The target is PCu(A)C, a copper chaperone from Sphingomonas, and the sequence here may cover just one domain. The site spans strands and adjoining loops, mixing methionines and small nonpolar residues with positively charged arginines.

Target sequence: MTMRCGIWCRLSALAAAALLAGCDGGSGQPRAEGAWVRLPAVAGRPAAAYVTLRGGREAVKLKTMQVPAARRVELHRSMSDGGMMSMTPIDRIDVPAGGTVSLEPGGMHAMLFDLDPALKAGGTTRMTLMFDRAPAIELEATLVAPGGAKPE

Starting binder, a 70-residue miniprotein: DYYDYEGFDPFEFAFHNREFRYAYREYRRTGDPRELLRVFRRILRRFFGYSEREIAEAMRELLEFVRAQR

Folding the sequences together gives this model.
């Protein structure tokens, strides 16, 4: 009972201090956070997915998003000019080194086709982000009701 | 040719529409969603080609959303 985890923890804390030198947040790889999916207003119509991407040390391109609960995922960009909306498919999303790029309503987003109708608001679904030059990122996306806003 | 409104989230489209944004602002001020729903119905019919059943379903979802905002 008197085996001192504290001495081990102190040595580990010193090693953690060395990790602080590497914990500047831009240590190399992109990160993703705040993933969410707005469920479709009508069963059988597409859903929309959003996420925030944080750049690492080098610029990368998000090439593919996969959502296993959806049959197909397409990346799109929307634009509004003088009350005129346009939307085009895009084949990549550039993430600058050290930058932040957000997929959000009114901008870039993913359309999810044939989303599993068993998904309910308040739950989650898996999202995988695949880059040209970085390891894939897997995270949980929060499901929100049709018309819902980005969750907190 | 690049525009496929049927593959677009109609709520996202609506929030880029000036008339809808005005109606949404009025709803926030008054609590009355009737104009907002009328504009949304027109958007669904004109740009998304929703059937009447689909329109009714989507309007119910919008109404539920805007009521939760109060």
């Amino acid at each position: 009972m008197t085996m001192r985890c504290g001495i081990w923890c102190r040595l580990s804390a010193l090693a953690a201090a060395a990790l602080l030198a590497g914990c500047d947040g831009g240590s190399g790889q992109p990160r993703a956070e705040g993933a969410w999916v707005r469920l479709p207003a009508v069963a059988g119509r597409p859903a929309a997915a959003y996420v925030t991407l944080r750049g690492g040390r080098e610029a990368v391109k998000l090439k593919t998003m996969q959502v296993p609960a959806a049959r197909r995922v397409e990346l799109h960009r929307s634009m509004s000019d003088g009350g005129m909306m346009s939307m085009t498919p895009i084949d990549r999303i550039d993430v600058p080194a050290g930058g932040t790029v957000s997929l959000e309503p009114g901008g870039m987003h993913a359309m999810l086709f044939d989303l599993d109708p068993a998904l309910k608001a308040g739950g989650t679904t898996r999202m995988t982000l695949m880059f040209d030059r970085a390891p894939a990122i897997e995270l949980e996306a929060t499901l929100v009701a049709p018309g819902g806003a980005k969750p907190e | 040719d690049y525009y496929d409104y049927e593959g677009f989230d109609p709520f996202e489209f609506a929030f880029h529409n000036r008339e809808f944004r005005y109606a949404y602002r009025e709803y926030r001020r008054t609590g009355d969603p009737r104009e907002l729903l009328r504009v949304f119905r027109r958007i669904l019919r004109r740009f998304f080609g929703y059937s009447e059943r689909e329109i009714a379903e989507a309007m119910r979802e919008l109404l539920e959303f805007v009521r939760a905002q109060r």

All structures and outcomes here are computed predictions, not laboratory measurements. Each round tests substitutions on the baseline, the best design so far. The first baseline is the starting binder, which cannot be placed reliably on the target, so its contacts are unknown.

## Round 1: position 6

Is Glu6→Arg, which reverses a charge in the binder's opening loop, bad news for predicted binding? No, it is neither good nor bad, and the baseline stays. Arg6 only grazes target Pro46, probably too little to anchor the binder.

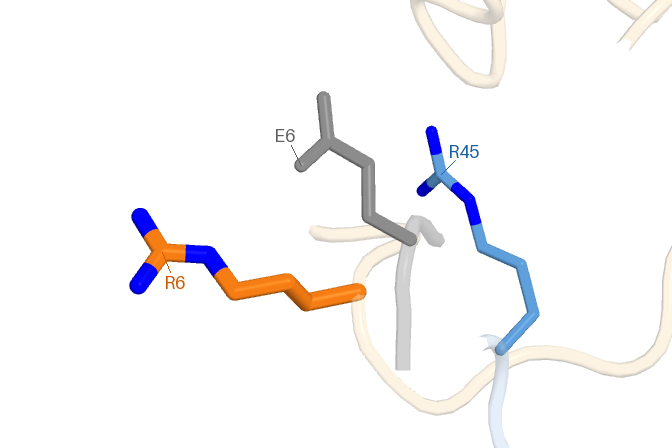
Glu6→Arg near target Arg45, with the old side chain gray, the new one orange and target residues blue. Dashes in these pictures mark polar contacts in a single prediction; some don't hold up in repeat predictions, and the text doesn't count them.

## Round 2: position 12

Does Glu12→Leu, which makes an acidic position in the binder's first helix nonpolar, compromise predicted binding? No, it roughly matches the baseline and is set aside. The binder's placement remains uncertain.

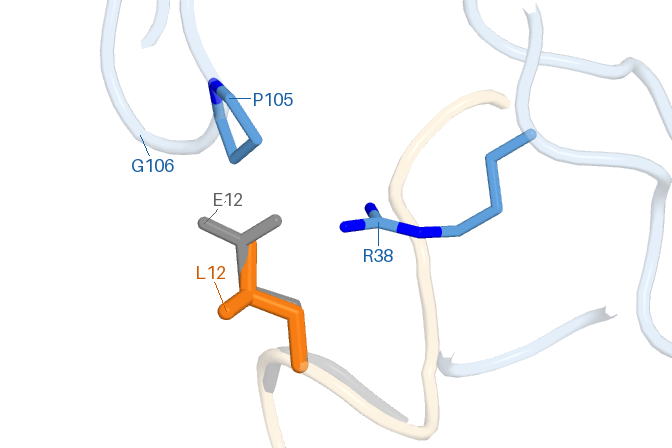
Glu12→Leu near target Arg38, Pro105 and Gly106, with the old binder overlaid on the new pose.

## Round 3: positions 9, 18 and 65

Asp9→Lys + Arg18→Asp + Phe65→Tyr reverses charges in the binder's opening loop and second helix, and adds a hydroxyl in its fourth. Is it expected to keep, gain or lose binding? It is likely to lose binding and is dropped. With neither design reliably placed, contacts cannot explain why.

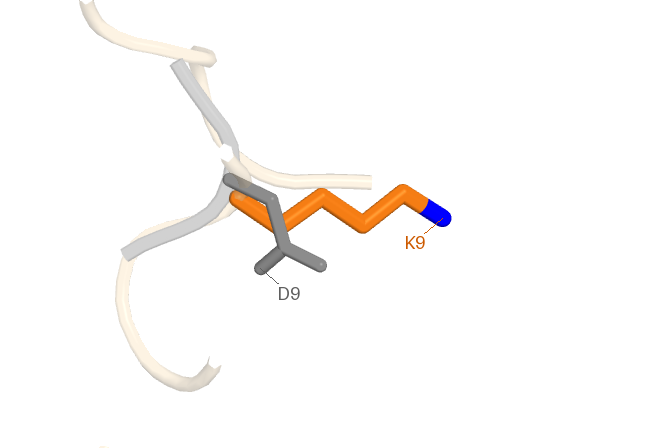
Asp9→Lys, with the old binder overlaid on the new pose and no target residue near enough to draw.

## Round 4: positions 13 and 18

Does Phe13→Tyr + Arg18→Phe, in the binder's first and second helices, hurt predicted binding? It neither hurts nor helps, so the baseline stays. The added hydroxyl and ring leave the pose unresolved.

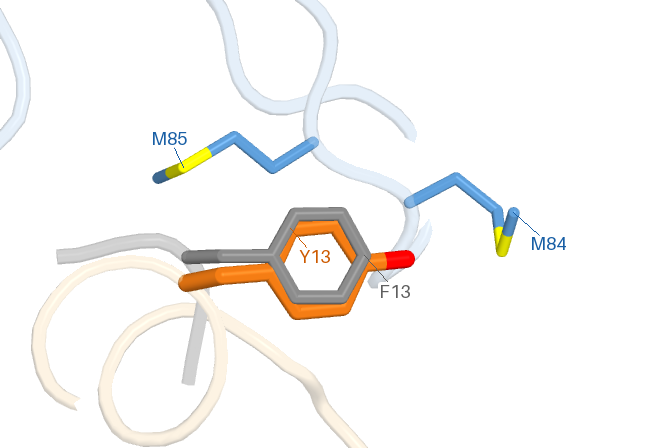
Phe13→Tyr near target Met84 and Met85.

## Round 5: positions 16, 49 and 57

His16→Gln + Gly49→Gln + Glu57→Tyr alters the binder's first helix, a later loop and its fourth helix. Does it compromise predicted binding? No, it roughly matches the baseline and is not kept. Gln16 rests against target Met85, Gln49 brushes Arg45, and Tyr57 lies against Ala41 and Val42, yet together they bring no clear gain.

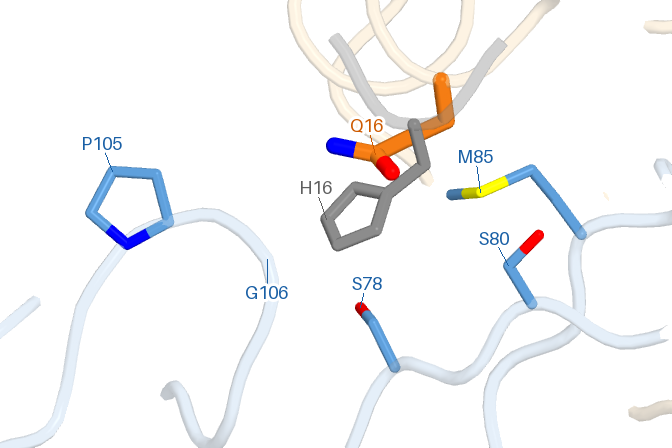
His16→Gln near target Ser78, Ser80, Met85, Pro105 and Gly106.

## Round 6: position 61

Glu61→Ala shortens an acidic side chain in the fourth helix of the still unplaced binder. Should we expect it to keep, gain or lose binding? It is likely to gain binding and becomes the baseline.

Ala61 sits against target Ala41. A methyl group plausibly fits this nonpolar spot better than glutamate, whose charge is costly to bury.

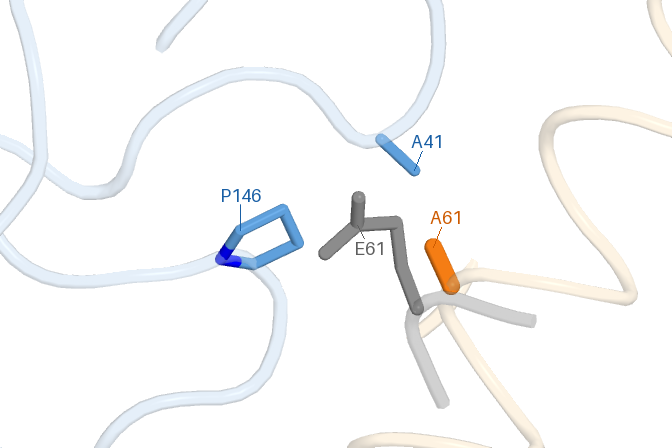
Glu61→Ala beside target Ala41 and Pro146.

## Round 7: positions 11 and 49

Binder Phe11, in the first helix, lies against target Ala41, Pro146 and Gly147, while the loop residue Gly49 skims Arg45. Is Phe11→Ile + Gly49→Gln bad news for predicted binding? No, it brings a large improvement, and both substitutions join the baseline.

Ile11 keeps the contacts with Pro146 and Gly147, and Gln49 hydrogen-bonds to Arg45 through backbone. Binder Pro10 now meets Ala41, Glu6 forms a salt bridge with Arg45, and Asp9 trades its bridge with Arg38 for a hydrogen bond to the Gly147 backbone. Binder Glu12 leaves target Pro105 and Gly106. The smaller isoleucine may let the helix settle differently, but neither substitution is tested alone.

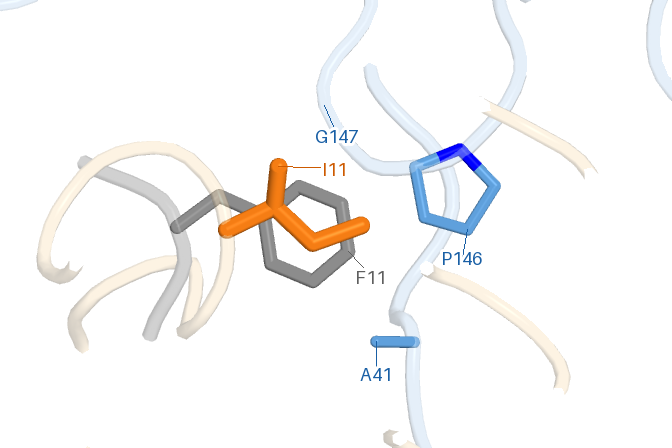
Phe11→Ile beside target Ala41, Pro146 and Gly147.

## Round 8: positions 5, 6 and 65

Binder Tyr5 grazes target Met84 and Met85, Glu6 pairs with Arg45, and Phe65 covers Gly147 and Gly148. Does Tyr5→Asp + Glu6→Pro + Phe65→Tyr compromise predicted binding? No, it comes out about level, and the baseline stays.

Asp5 brushes Met87, Pro6 nestles against Met87 and Met111, and Tyr65 retains Gly147. The new nonpolar contacts may offset the lost salt bridge, or that bridge may matter little.

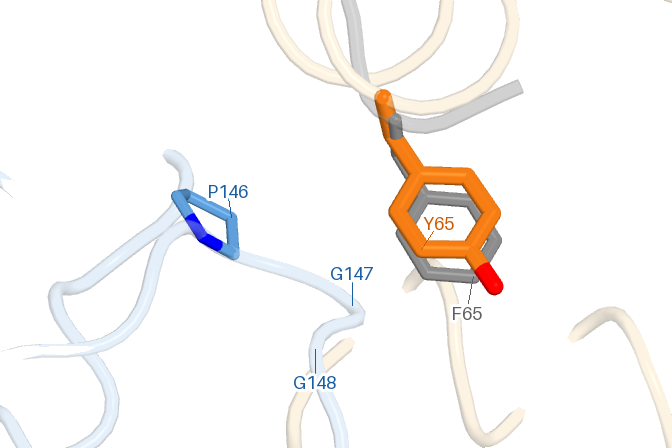
Phe65→Tyr beside target Pro146, Gly147 and Gly148.

## Round 9: position 57

Binder Glu57 leans on target Val42 and hydrogen-bonds to the backbone of Ala43. Is Glu57→Lys expected to keep, gain or lose binding? It is likely to lose binding and is discarded.

Lys57 still meets Val42, but the hydrogen bond is gone, and binder Glu6 shifts from Arg45 to Pro46. Lysine's side chain cannot accept a hydrogen bond from a backbone NH, and its positive charge may be unwelcome near target Arg45.

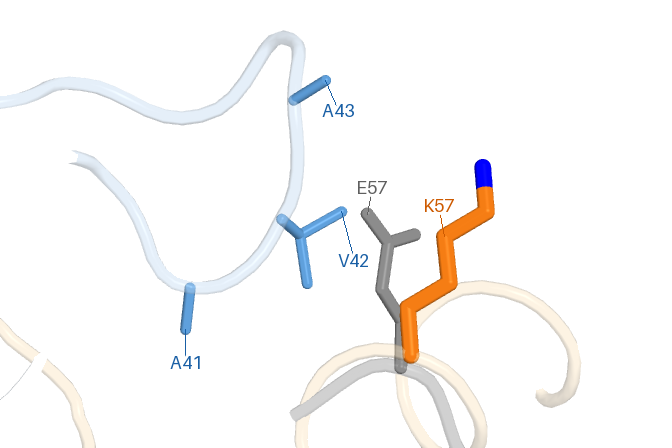
Glu57→Lys beside target Ala41, Val42 and Ala43.

## Round 10: positions 6, 7 and 54

Binder Glu6 and Glu54 both form salt bridges with target Arg45. Glu54, in the fourth helix, also touches Val42, and Gly7 skims Met87 and Met111. Does Glu6→Gln + Gly7→Ala + Glu54→Asn hurt predicted binding? Yes, by a large margin, and it is dropped.

Gln6 only grazes Arg45 and Pro46, Ala7 presses against the methionines, and Asn54 keeps Val42. Removing both acidic partners of Arg45 is a plausible cause, although replacing a flexible glycine could also strain the loop.

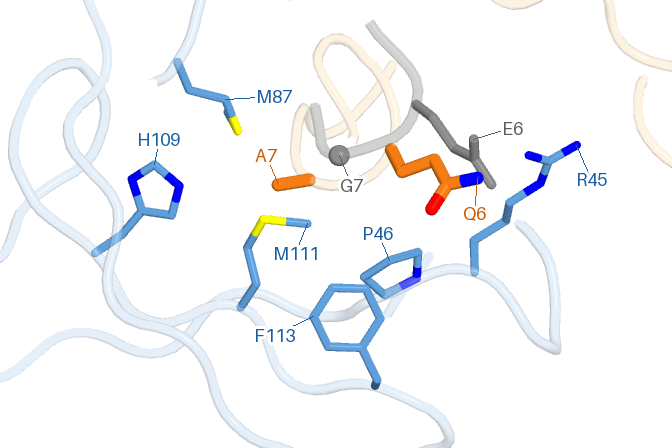
Glu6→Gln + Gly7→Ala near target Arg45, Pro46, Met87, His109, Met111 and Phe113.

## Round 11: position 65

Binder Phe65 lies over target Gly147 and Gly148. Does Phe65→Tyr on its own compromise predicted binding? No, it roughly matches the baseline and is not kept.

Tyr65 stays on Gly147, and binder Asp9 regains its salt bridge with Arg38. Either flat ring seems able to cover the exposed glycine backbone, with no clear benefit from the hydroxyl.

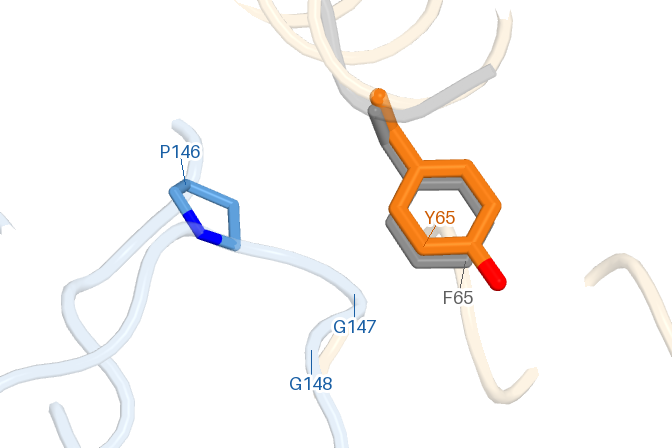
Phe65→Tyr beside target Pro146, Gly147 and Gly148.

## Round 12: position 12

Binder Glu12 forms a salt bridge with target Arg38. Should we expect Glu12→Ala to keep, gain or lose binding? It is likely to keep it, so the baseline stands.

Ala12 makes only light contact with Arg38 and Gly147, and binder His16 leaves Met85. The bridge appears dispensable, perhaps because water competes well for these charges.

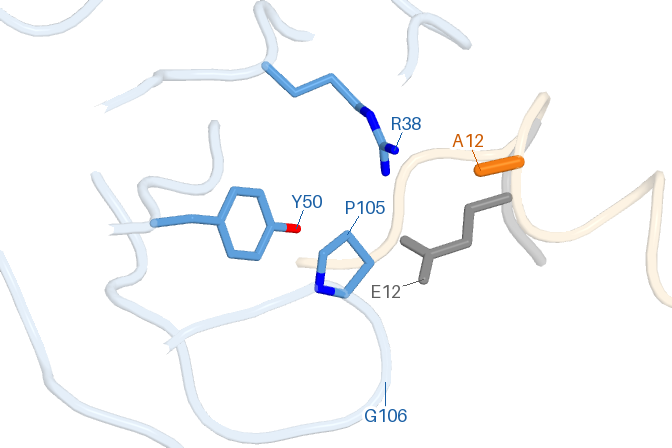
Glu12→Ala near target Arg38, Tyr50, Pro105 and Gly106.

## Round 13: positions 5, 8 and 57

In the binder's opening loop, Tyr5 grazes target Met84 and Met85, and Phe8 spans Met85, Ser86 and Met87. Binder Glu57 touches Val42 and hydrogen-bonds to the Ala43 backbone. Is Tyr5→Asp + Phe8→Ile + Glu57→Gln bad news for predicted binding? No, it is good news, and all three enter the baseline.

Asp5 makes no lasting contact, Ile8 rests on Met87, and Gln57 preserves what glutamate did. Binder Asp9 gains a salt bridge with Arg38, while Glu6 loses its bridge with Arg45 and His16 leaves Met85. Glutamine may supply the hydrogen bond without burying a charge, and isoleucine may fit more neatly, but their shares cannot be separated.

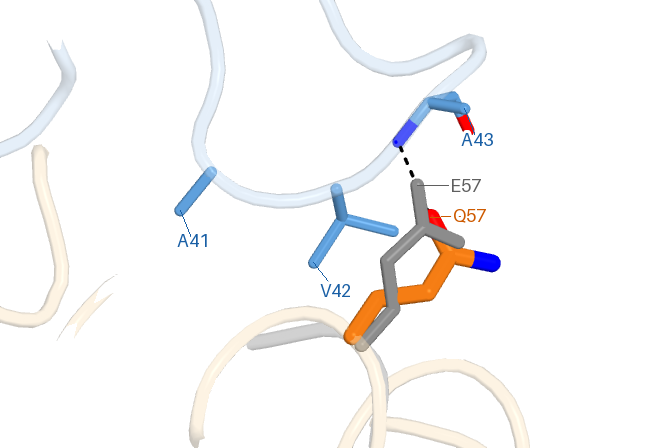
Glu57→Gln beside target Ala41, Val42 and Ala43.

## Round 14: position 13

Binder Phe13 rests against target Met85. Does Phe13→Leu compromise predicted binding? No, it comes out about even and is set aside.

Leu13 has no persistent contact, while binder Asp4 picks up a salt bridge with Arg45. Either the ring contributes little or the new bridge compensates.

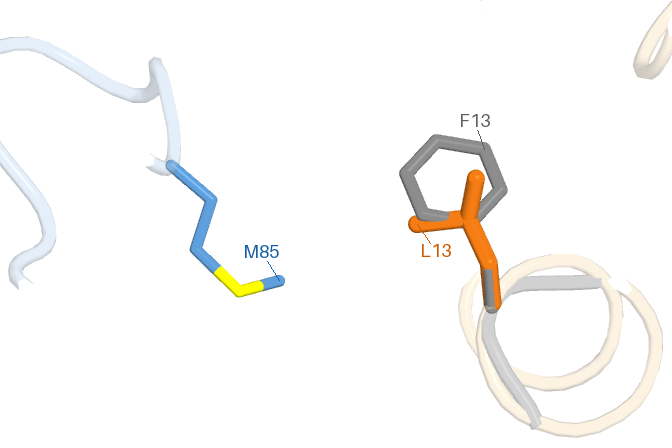
Phe13→Leu near target Met85.

## Round 15: positions 3, 4 and 6

Binder Tyr3 brushes target Met85, Asp4 brushes Arg45, and Glu6 lightly touches Pro46, Met87, His109, Met111 and Phe113. Is Tyr3→Gln + Asp4→Glu + Glu6→Asp expected to keep, gain or lose binding? It is likely to keep it, and the baseline stays.

Gln3 meets Met84, Glu4 skims Met85 and Ser86, and Asp6 forms a salt bridge with Arg45 while resting on Pro46 and Met111. These contacts bring no clear gain, perhaps because ordering a flexible end has its own cost.

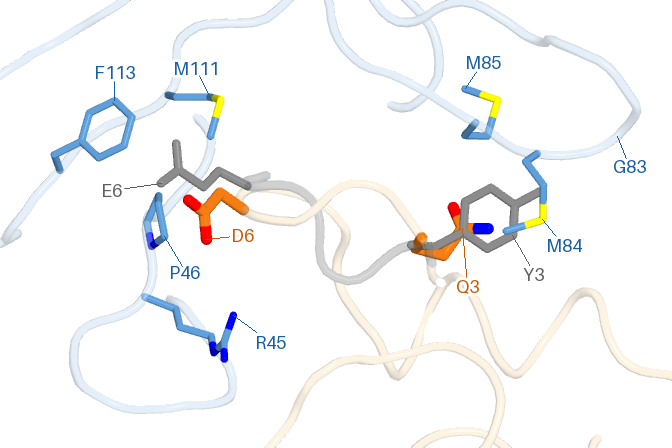
Glu6→Asp + Tyr3→Gln near target Arg45, Pro46, Met84, Met85, Met111 and Phe113.

## Round 16: positions 6, 11 and 65

Binder Glu6 has the same light contacts, Ile11 lies against target Pro146 and Gly147, and Phe65 covers Gly147. Does Glu6→Asp + Ile11→Val + Phe65→Met hurt predicted binding? Yes, the loss is large, and the variant is dropped.

Asp6 just grazes Met111, Val11 retains its partners, and Met65 only skims Pro146 and Gly147. Since Asp6 is tolerated in round 15, thinner packing around target Gly147 is the likelier cause, though no substitution is isolated.

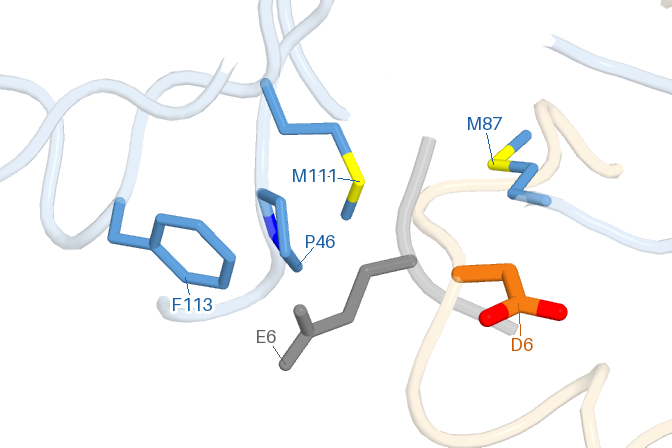
Glu6→Asp near target Pro46, Met87, Met111 and Phe113.

## What this target wants

The best design comes from round 13 and carries Tyr5→Asp + Phe8→Ile + Phe11→Ile + Gly49→Gln + Glu57→Gln + Glu61→Ala. Its predicted binding is far better than the starting binder's, and its interface is modelled with confidence.

Final binder: DYYDDEGIDPIEFAFHNREFRYAYREYRRTGDPRELLRVFRRILRRFFQYSEREIAQAMRALLEFVRAQR

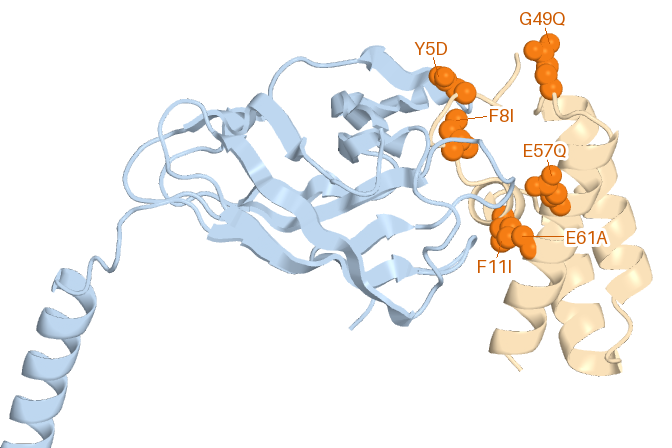
The final complex, with the target pale blue, the binder pale orange and side chains that differ from the start as orange spheres.

The predictions favor close nonpolar packing against the target loops holding Ala41 and Gly147. That means a small alanine at binder position 61, the only gain traced to a single substitution, isoleucine at 11 beside Pro10, and an aromatic ring at 65. Binder Ile8 adds contact with target Met87, and Tyr50 with Val42 and Arg45.

Around this core, the predictions favor a hydrogen-bond acceptor such as glutamine at binder position 57, facing the target's Ala43 backbone. They also support keeping acids at 54 and 9, opposite target Arg45 and Arg38, although that evidence comes from contacts and combined substitutions. Binder positions 3 to 6, 12 and 13 appear more forgiving.

The models argue against glutamate at binder position 61 and lysine at 57. More tentatively, they warn against stripping target Arg45 of its acidic partners, or shrinking binder position 11 while removing the ring at 65.